Q: The target is a bacterial DUF1330 domain-containing protein, and the binder is an antibody Fv.

Target sequence: MAKAYIIGQVTVHNPEGYTKYSQHVPATLAQYGGKYLVRGGDCTQLEGTAQGNRRVVIEFASREAAQTWYNSPEYQAILPHRKANSEGHIALVDGFEG

Starting design: VH: QVQLVQSGAEVKKPGASVKVSCKASGYTFTDFFIHWVRQAPGQGLEWMGYIDPFEGGTSYHQNFKDRVTMTRDTSISTAYMELSRLRSDDTAVYYCARTKVMTKGGYGMQIWGQGTTVTVSS VL: DIVMSQSPSSLSASVGDRVTITCKSSQSLSTEGSELYFLAWYQQKPGKSPKLLIYWASRRASGVPDRFSGSGSGTDFTLTISSLQPEDFATYYCQQDYDDDTFGQGTKLEIK

Modelled complex:
């Protein structure tokens, strides 16, 4: 069973408003089996143009688990705070089973 | 077990500062925000602010914004709240609290410290 | 700030009574399209830390007896104790965390 990853590349425009989202995300992850691997850590741009100033990587046991979390009532209730206070890209990516 | 243990009672004079500690154990300290809430004698609960212990970001209630500083030391899993320019009406029990329960579905402030009594008197 | 108003401020009741406590917010506690409300209820006994009872307006926290229930939507919320027990005499607070946290002023529940 391959793990799956949510990869976020966002620019936070309003940190106070964004925190209304980010303060609740860990509880939604715990409920649906997600685990932060990267949570806004310092980012050094080695090549290319930066796509956001905040990086997030969240691990799930499967693609289905990640999709269930993203579509959950709990996550969807806080999602508008992220969209109102940031811009960027969120993707779901299958893990490598090397 | 998940717990928050706060520093002991403080007696201060007006104009001084107080720094209350809140040590977390039984979970990954940086995964969840720490909130600070106080309660004056015979009064209700008053939210002061929170800190994201991973990034150090804070938000303060407007009533405290110019006097409060919330910090943390991730190496010892401890959050701090410092209140400066103390007044007699800052006499209260100060609580730290966390929003996640280790069990399913625990939003809200499920885990509370035992409280720290701060007395401000001349 | 979102203002949270509780009613009543105090209440006397007997063991076995059904008790309701209301909480009103100055604005809606949900995001667009959501039926989940950013509202929690706490119980506090003298000299003790608050204890979470209800979150998301209607979900019972772990270990909280079935006699406690939360309901409401939008700006109007209710905590109900269906059959009051001796250990339920305490002060109760509602709390929103939609936009900064704020607490209601509390409702003191006393034995009649």
């Amino acid at each position: 069973m391959a793990k799956a990853y949510i990869i976020g590349q966002v620019t936070v425009h309003n940190p106070e408003g964004y925190t209304k989202y980010s303060q609740h995300v860990p509880a939604t992850l715990a409920q649906y089996g997600g685990k932060y691997l990267v949570r806004g850590g310092d980012c050094t741009q080695l090549e290319g143009t930066a796509q956001g100033n905040r990086r997030v990587v969240i691990e799930f046991a499967s693609r289905e688990a990640a999709q269930t979390w993203y579509n959950s009532p709990e996550y969807q209730a806080i999602l508008p705070h992220r969209k109102a206070n940031s811009e960027g890209h969120i993707a779901l990516v299958d893990g490598f089973e090397g | 077990q998940v717990q928050l243990v706060q520093s002991g009672a403080e007696v201060k004079k007006p104009g001084a500062s107080v720094k209350v500690s809140c040590k977390a154990s039984g979970y990954t300290f940086t995964d969840f925000f720490i909130h600070w809430v106080r309660q004056a004698p015979g009064q209700g609960l008053e939210w002061m602010g929170y800190i994201d212990p991973f990034e150090g970001g804070t938000s303060y209630h407007q009533n405290f914004k110019d006097r409060v500083t919330m910090t943390r030391d991730t190496s010892i899993s401890t959050a701090y709240m410092e209140l400066s320019r103390l007044r007699s009406d800052d006499t209260a029990v100060y609580y730290c609290a966390r929003t996640k329960v280790m069990t399913k579905g625990g939003y809200g402030m499920q885990i509370w410290g035992q409280g720290t009594t701060v007395t401000v008197s001349s | 700030d979102i203002v949270m108003s509780q009613s009543p401020s105090s209440l006397s009741a007997s063991v076995g009574d059904r008790v309701t406590i209301t909480c009103k917010s100055s604005q809606s506690l949900s995001t667009e399209g959501s039926e989940l409300y950013f509202l929690a209820w706490y119980q506090q006994k003298p000299g003790k830390s608050p204890k979470l009872l209800i979150y998301w307006a209607s979900r019972r926290a772990s270990g909280v007896p079935d006699r406690f229930s939360g309901s409401g939507s939008g700006t109007d919320f209710t905590l109900t104790i269906s059959s009051l027990q001796p250990e339920d005499f305490a002060t109760y607070y509602c709390q929103q965390d939609y936009d900064d946290d704020t607490f209601g002023q509390g409702t003191k529940l006393e034995i009649k």

How does this design sit on the target?

A: All structures and binding effects here are computed, and none of these binders has been made or assayed. Numbering runs sequentially along each chain.

The Fv covers a mostly helical surface. VH F32, F33 and Y50 rest against target P26, Q23 and T19, while VH F54 and E55 reach the target's strand residues R39 and R54. The VL loops gather around target A77, with salt bridges from VL R59 to target E74 and from VL D99 to target K20.

Q: What happens with VH Y107Q and VL T31M?

A: VH Y107, in CDR-H3, lies against target A27, T28 and E74 and hydrogen-bonds to the T28 backbone. VL T31, in CDR-L1, bonds to the backbone of target A77 and touches A77, P80 and H81. The pair is predicted to destabilize the complex severely. No reliable binding pose emerges, perhaps because both hydrogen-bonding hydroxyls are gone.

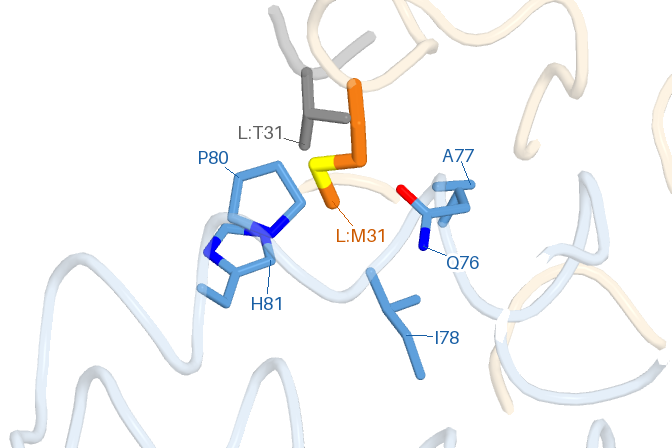
VL T31M is shown near target A77, P80 and H81, with the old side chain gray, the new one orange and target residues blue. Dashes in these pictures mark polar contacts in a single prediction; the description keeps to bonds found in a majority of the models.

Q: And VH Y107T with VL L36T?

A: This changes the same tyrosine and a CDR-L1 leucine that covers target P73, E74 and A77. Predicted binding is greatly reduced, and the Fv cannot be placed with confidence. Threonine may be too short to fill either space, though the two effects cannot be separated.

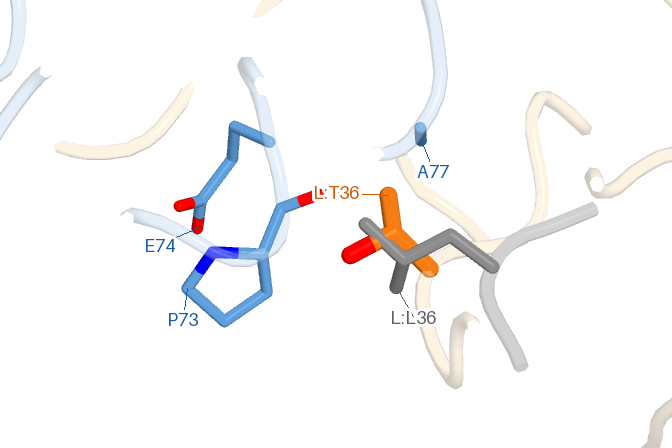
VL L36T is shown beside target P73, E74 and A77.

Q: What about VH Y107H with VL L36I?

A: Both original residues touch target E74, and the replacements keep a ring at one position and a hydrocarbon at the other. This variant is expected to be a much weaker binder than the start. Its pose is uncertain, so contacts cannot explain the loss.

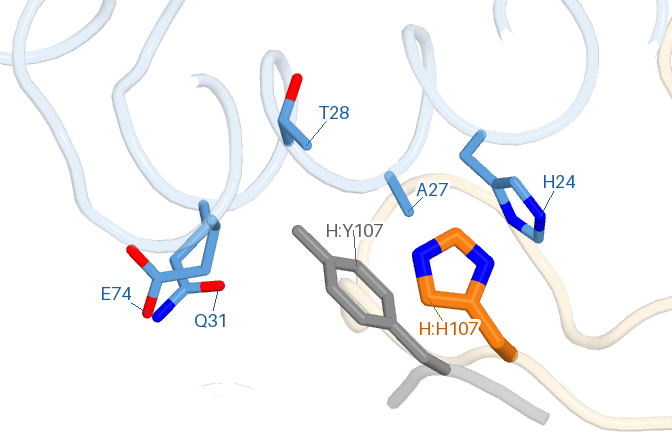
VH Y107H appears with target A27, T28 and E74.

Q: How does VH F54N fare?

A: This CDR-H2 phenylalanine leans on target R39. Swapping it for asparagine is expected to hurt badly. The variant has no well-defined pose, but a broad ring probably suits the arginine's long chain and flat tip better than a small amide does.

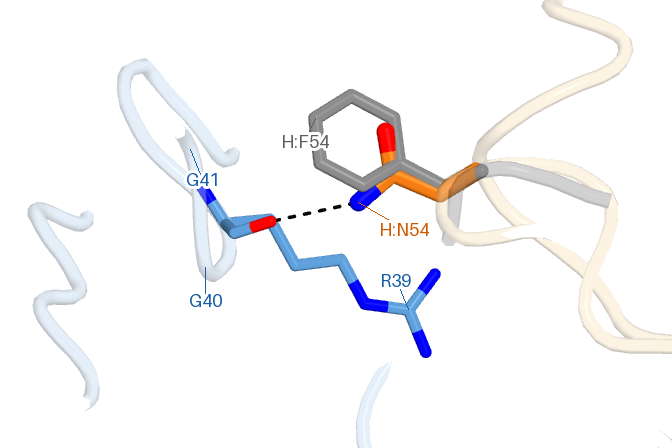
VH F54N is drawn beside target R39, G40 and G41.

Q: What does VH Y107R do alone?

A: It replaces the ring lying on target A27, T28 and E74 with a flexible, positive side chain. That is predicted to diminish binding sharply, again leaving no dependable pose. The starting design, still the running best, seems to need the tyrosine's large ring, its hydroxyl or both.

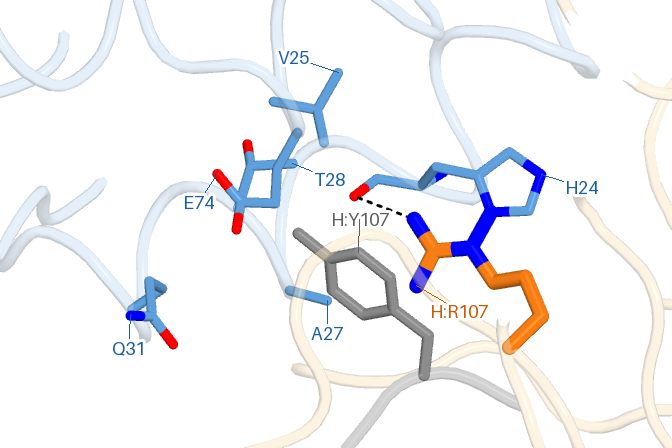
VH Y107R is shown among target A27, T28, Q31 and E74.

Q: What comes of VH G57I with VL Y98L?

A: VH G57, in CDR-H2, makes no lasting contact, and VL Y98, in CDR-L3, rests on target H81. Predicted binding is improved, and this becomes the running best. VH I57 now covers target P15 and T19, while VL L98 only grazes target K20 and H81. VH S59 gains a hydrogen bond to target E16, though VH D52 loses its salt bridge to target R39. The added nonpolar contact may drive the gain, but neither mutation is seen alone.

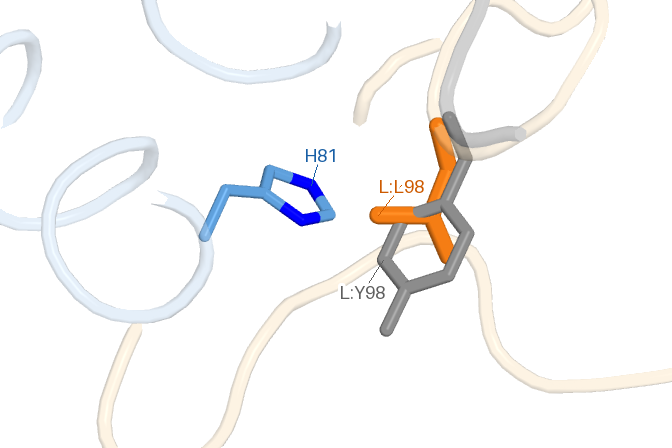
VL Y98L appears next to target H81.

Q: On that background, what about VH Y50F and VL L36S?

A: VH Y50, in CDR-H2, touches target T19 and Q23 and hydrogen-bonds to T19. VL L36 still covers target P73, E74 and A77. Together the mutations are predicted to destabilize the complex greatly. No trustworthy pose results, possibly because a hydrogen bond and a hydrophobic contact go at once.

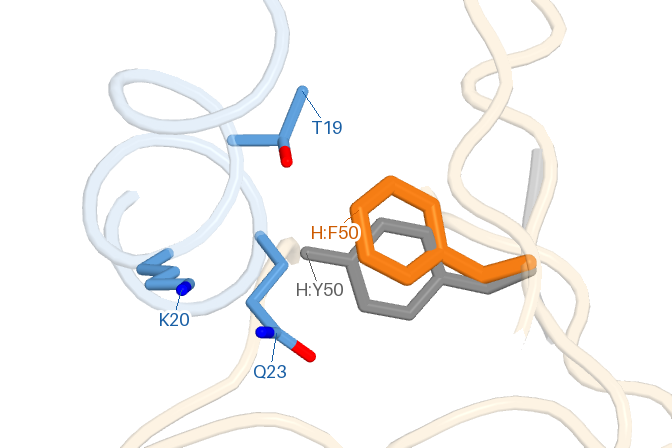
VH Y50F, laid onto the earlier design's pose, is shown with target T19, K20 and Q23.

Q: And VH Y50F by itself?

A: This removes only the hydroxyl that bonds to target T19. Predicted binding is reduced. The ring still meets target T19 and Q23, which points to the lost hydrogen bond as the cost. The drop is smaller than before, suggesting that VL L36S adds harm of its own.

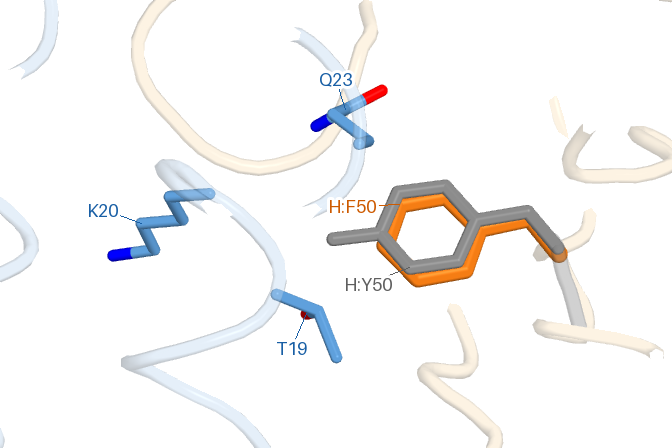
VH Y50F is drawn with target T19, K20 and Q23.

Q: What does VH F33S do?

A: The CDR-H1 phenylalanine spans target T19, S22 and Q23. With serine there, the Fv is expected to be a far weaker binder. Serine merely brushes target Q23, probably leaving this stretch of helix poorly covered.

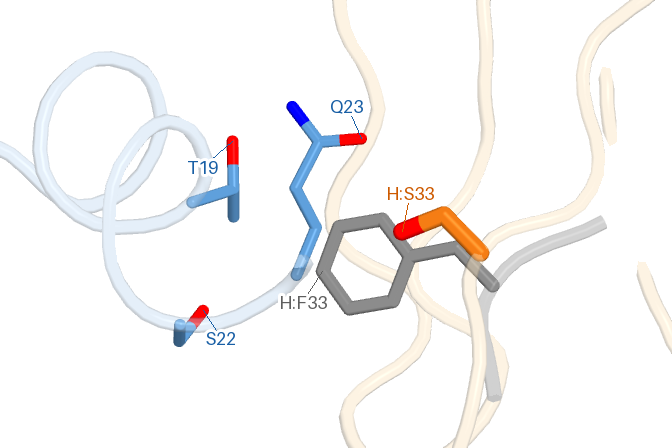
VH F33S appears against target T19, S22 and Q23.

Q: How about VH F54P with VL L36I?

A: These replace the ring on target R39 and the leucine over target P73, E74 and A77. The combination is expected to hurt. Isoleucine keeps the leucine's partners, whereas proline hardly reaches target R39 and G40. Among other shifts, VL W56 leaves target A77. The missing ring is a plausible cause, in line with VH F54N, though the isoleucine may contribute.

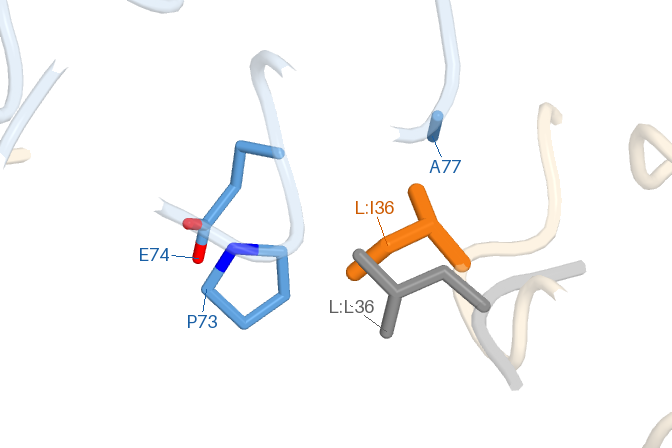
VL L36I is shown beside target P73, E74 and A77.

Q: What is the effect of VL R59N?

A: This CDR-L2 arginine forms the salt bridge to target E74. The mutation is predicted to diminish binding. Asparagine holds no consistent contact with the target, presumably because it lacks both the reach and the charge.

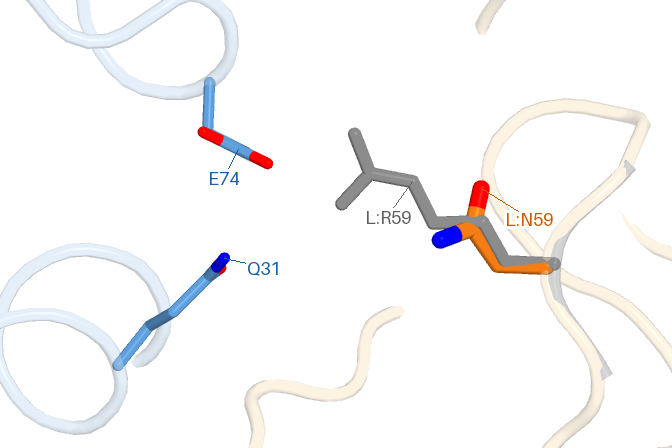
VL R59N is drawn with target Q31 and E74.

Q: And VH K100A?

A: This CDR-H3 lysine has no regular partner on the target. Alanine is predicted to boost binding, and it joins the running best. It has no partner either, so contacts do not explain the gain. Removing a long, charged side chain might help the loop settle.

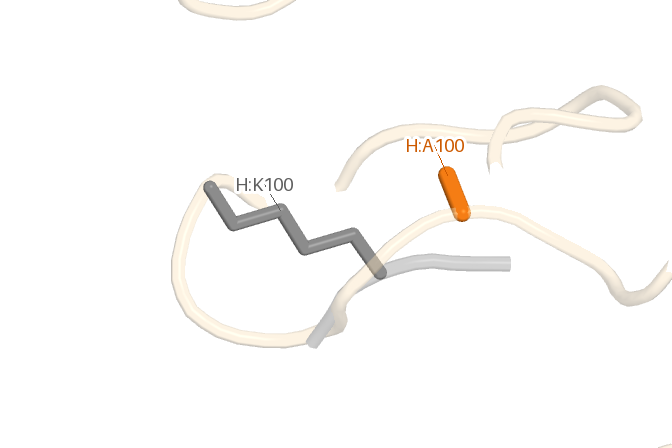
VH K100A is shown with no target residue close enough to draw.

Q: What follows from VH D31E with VH Q110G?

A: VH D31, in CDR-H1, only skims target P26 and R39, and VH Q110, in CDR-H3, makes no persistent contact. The pair is predicted to stabilize the complex, so both mutations are carried forward. VH E31 now rests on target P26, perhaps thanks to its extra methylene. VH G110 stays off the target but could alter the loop's shape, so the credit cannot be assigned.

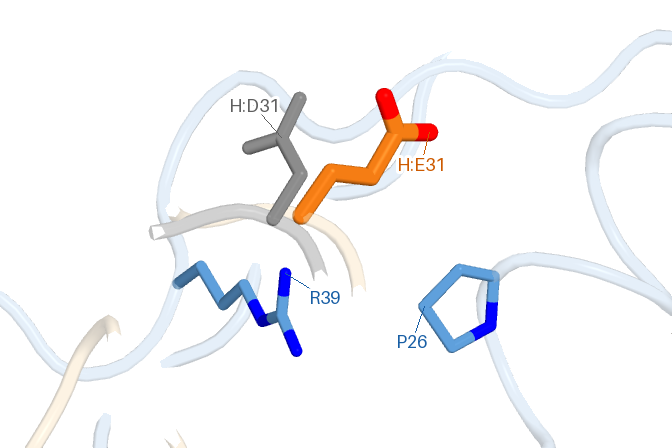
VH D31E appears near target P26 and R39.

Q: What about VH F33N and VL S34V?

A: VH F33 lies across target T19, S22 and Q23, and VL S34, in CDR-L1, touches target A77. Predicted binding is reduced by a wide margin. Asparagine hydrogen-bonds to target Q23 but gives up T19 and S22. Valine adds contact with target P73 and Q76, while VL L36 loses target A77. As VH F33S also suggests, a small polar residue probably cannot replace the ring, though the valine may share the blame.

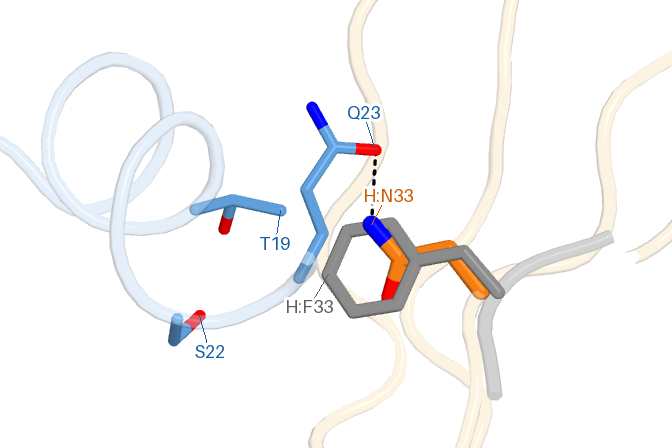
VH F33N is shown with target T19, S22 and Q23.

Q: How does VL L98I compare?

A: In the running best, VL L98 hydrogen-bonds through its backbone to target H81. Predicted binding is essentially unchanged, and leucine stays. Isoleucine makes the same bond, which likely depends little on how the side chain branches.

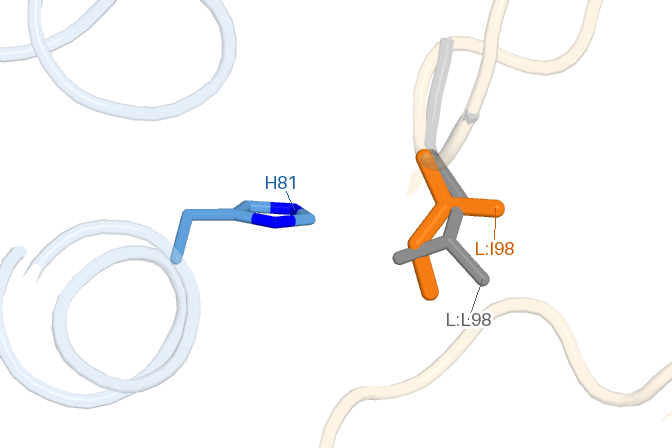
VL L98I is drawn beside target H81.

Q: What happens with VH I57Y and VL S34W?

A: VH I57 sits on target P15 and T19, and VL S34 on target A77. These mutations are predicted to diminish binding steeply. Tyrosine keeps the isoleucine's partners, but tryptophan meets target P73 and Q76 instead of A77. VL W56 also loses target A77, and VL D100 comes near the like-charged target E16. The added bulk may push the Fv out of position.

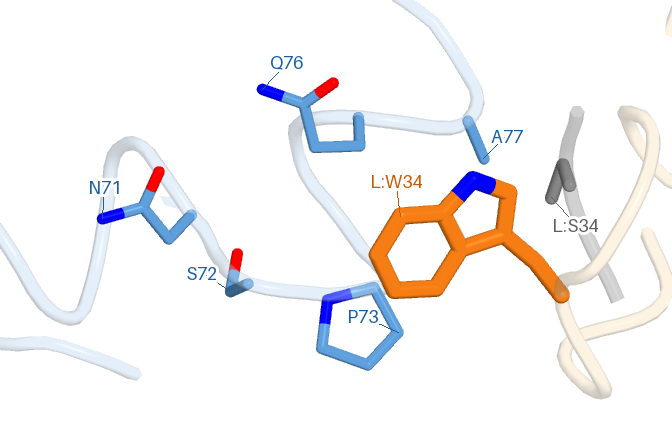
VL S34W appears near target P73, Q76 and A77.

Q: And VH E55Q with VL D97Y?

A: VH E55, in CDR-H2, forms a salt bridge with target R54, and VL D97, in CDR-L3, hydrogen-bonds to target H24. Predicted binding is about the same, so neither mutation is kept. Glutamine hydrogen-bonds to target R54, and tyrosine lies against target H24. Each may be an adequate substitute, or a gain may offset a loss.

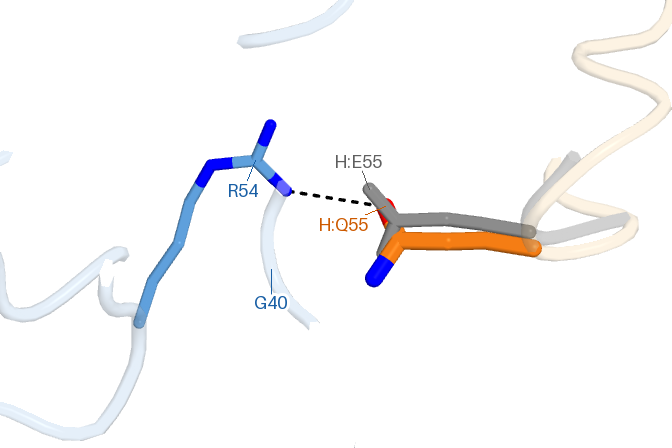
VH E55Q is shown with target G40 and R54.

Q: What do VL R59H and VL D99I do?

A: Both original residues make salt bridges, VL R59 with target E74 and VL D99, in CDR-L3, with target K20. The variant is expected to be a weaker binder. Histidine falls out of steady contact, and isoleucine holds target K20 only through a backbone hydrogen bond. New contacts elsewhere, including a backbone bond from VH G105 to target Q31, apparently do not make up for the lost charge pairs.

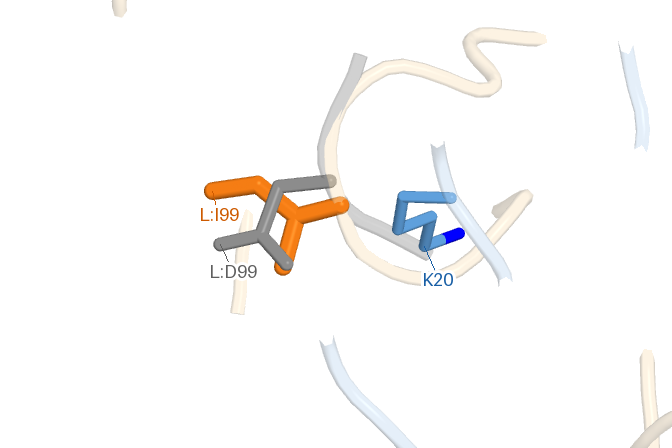
VL D99I is drawn next to target K20.

Q: Which design is best overall?

A: It carries VH D31E, G57I, K100A and Q110G with VL Y98L. It is expected to be a much stronger binder than the start, and its interface is modelled with confidence.

Final design: VH: QVQLVQSGAEVKKPGASVKVSCKASGYTFTEFFIHWVRQAPGQGLEWMGYIDPFEGITSYHQNFKDRVTMTRDTSISTAYMELSRLRSDDTAVYYCARTAVMTKGGYGMGIWGQGTTVTVSS VL: DIVMSQSPSSLSASVGDRVTITCKSSQSLSTEGSELYFLAWYQQKPGKSPKLLIYWASRRASGVPDRFSGSGSGTDFTLTISSLQPEDFATYYCQQDLDDDTFGQGTKLEIK

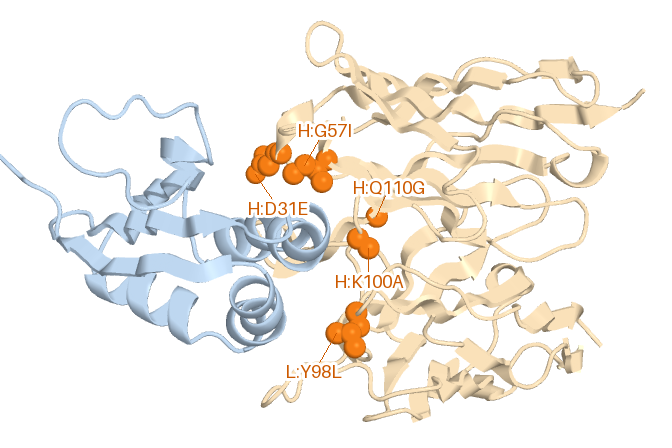
The whole final complex is shown with the target pale blue, the binder pale orange and the side chains that differ from the start as orange spheres.

Q: What does this target want from a binder?

A: The predictions favor aromatic rings on the VH side: F33 across target T19, S22 and Q23, Y50 with its hydroxyl on target T19, and F54 against target R39. They also favor keeping VH Y107, although it is varied only in the starting design and is not among the final contacts. Nonpolar VH I57 by target P15 and the longer VH E31 by target P26 each belong to a favorable pair. Small residues at VH 100, and possibly VH 110, appear to help indirectly.

On the VL side, they favor leucine at 36 over target P73, E74 and A77, arginine at 59 opposite target E74, and perhaps aspartate at 99 opposite target K20. There is some latitude at VL 98, and at VH 55 and VL 97 when changed together. The predictions argue against shrinking the aromatic residues, breaking the salt bridge to target E74, or placing large rings at both VH 57 and VL 34.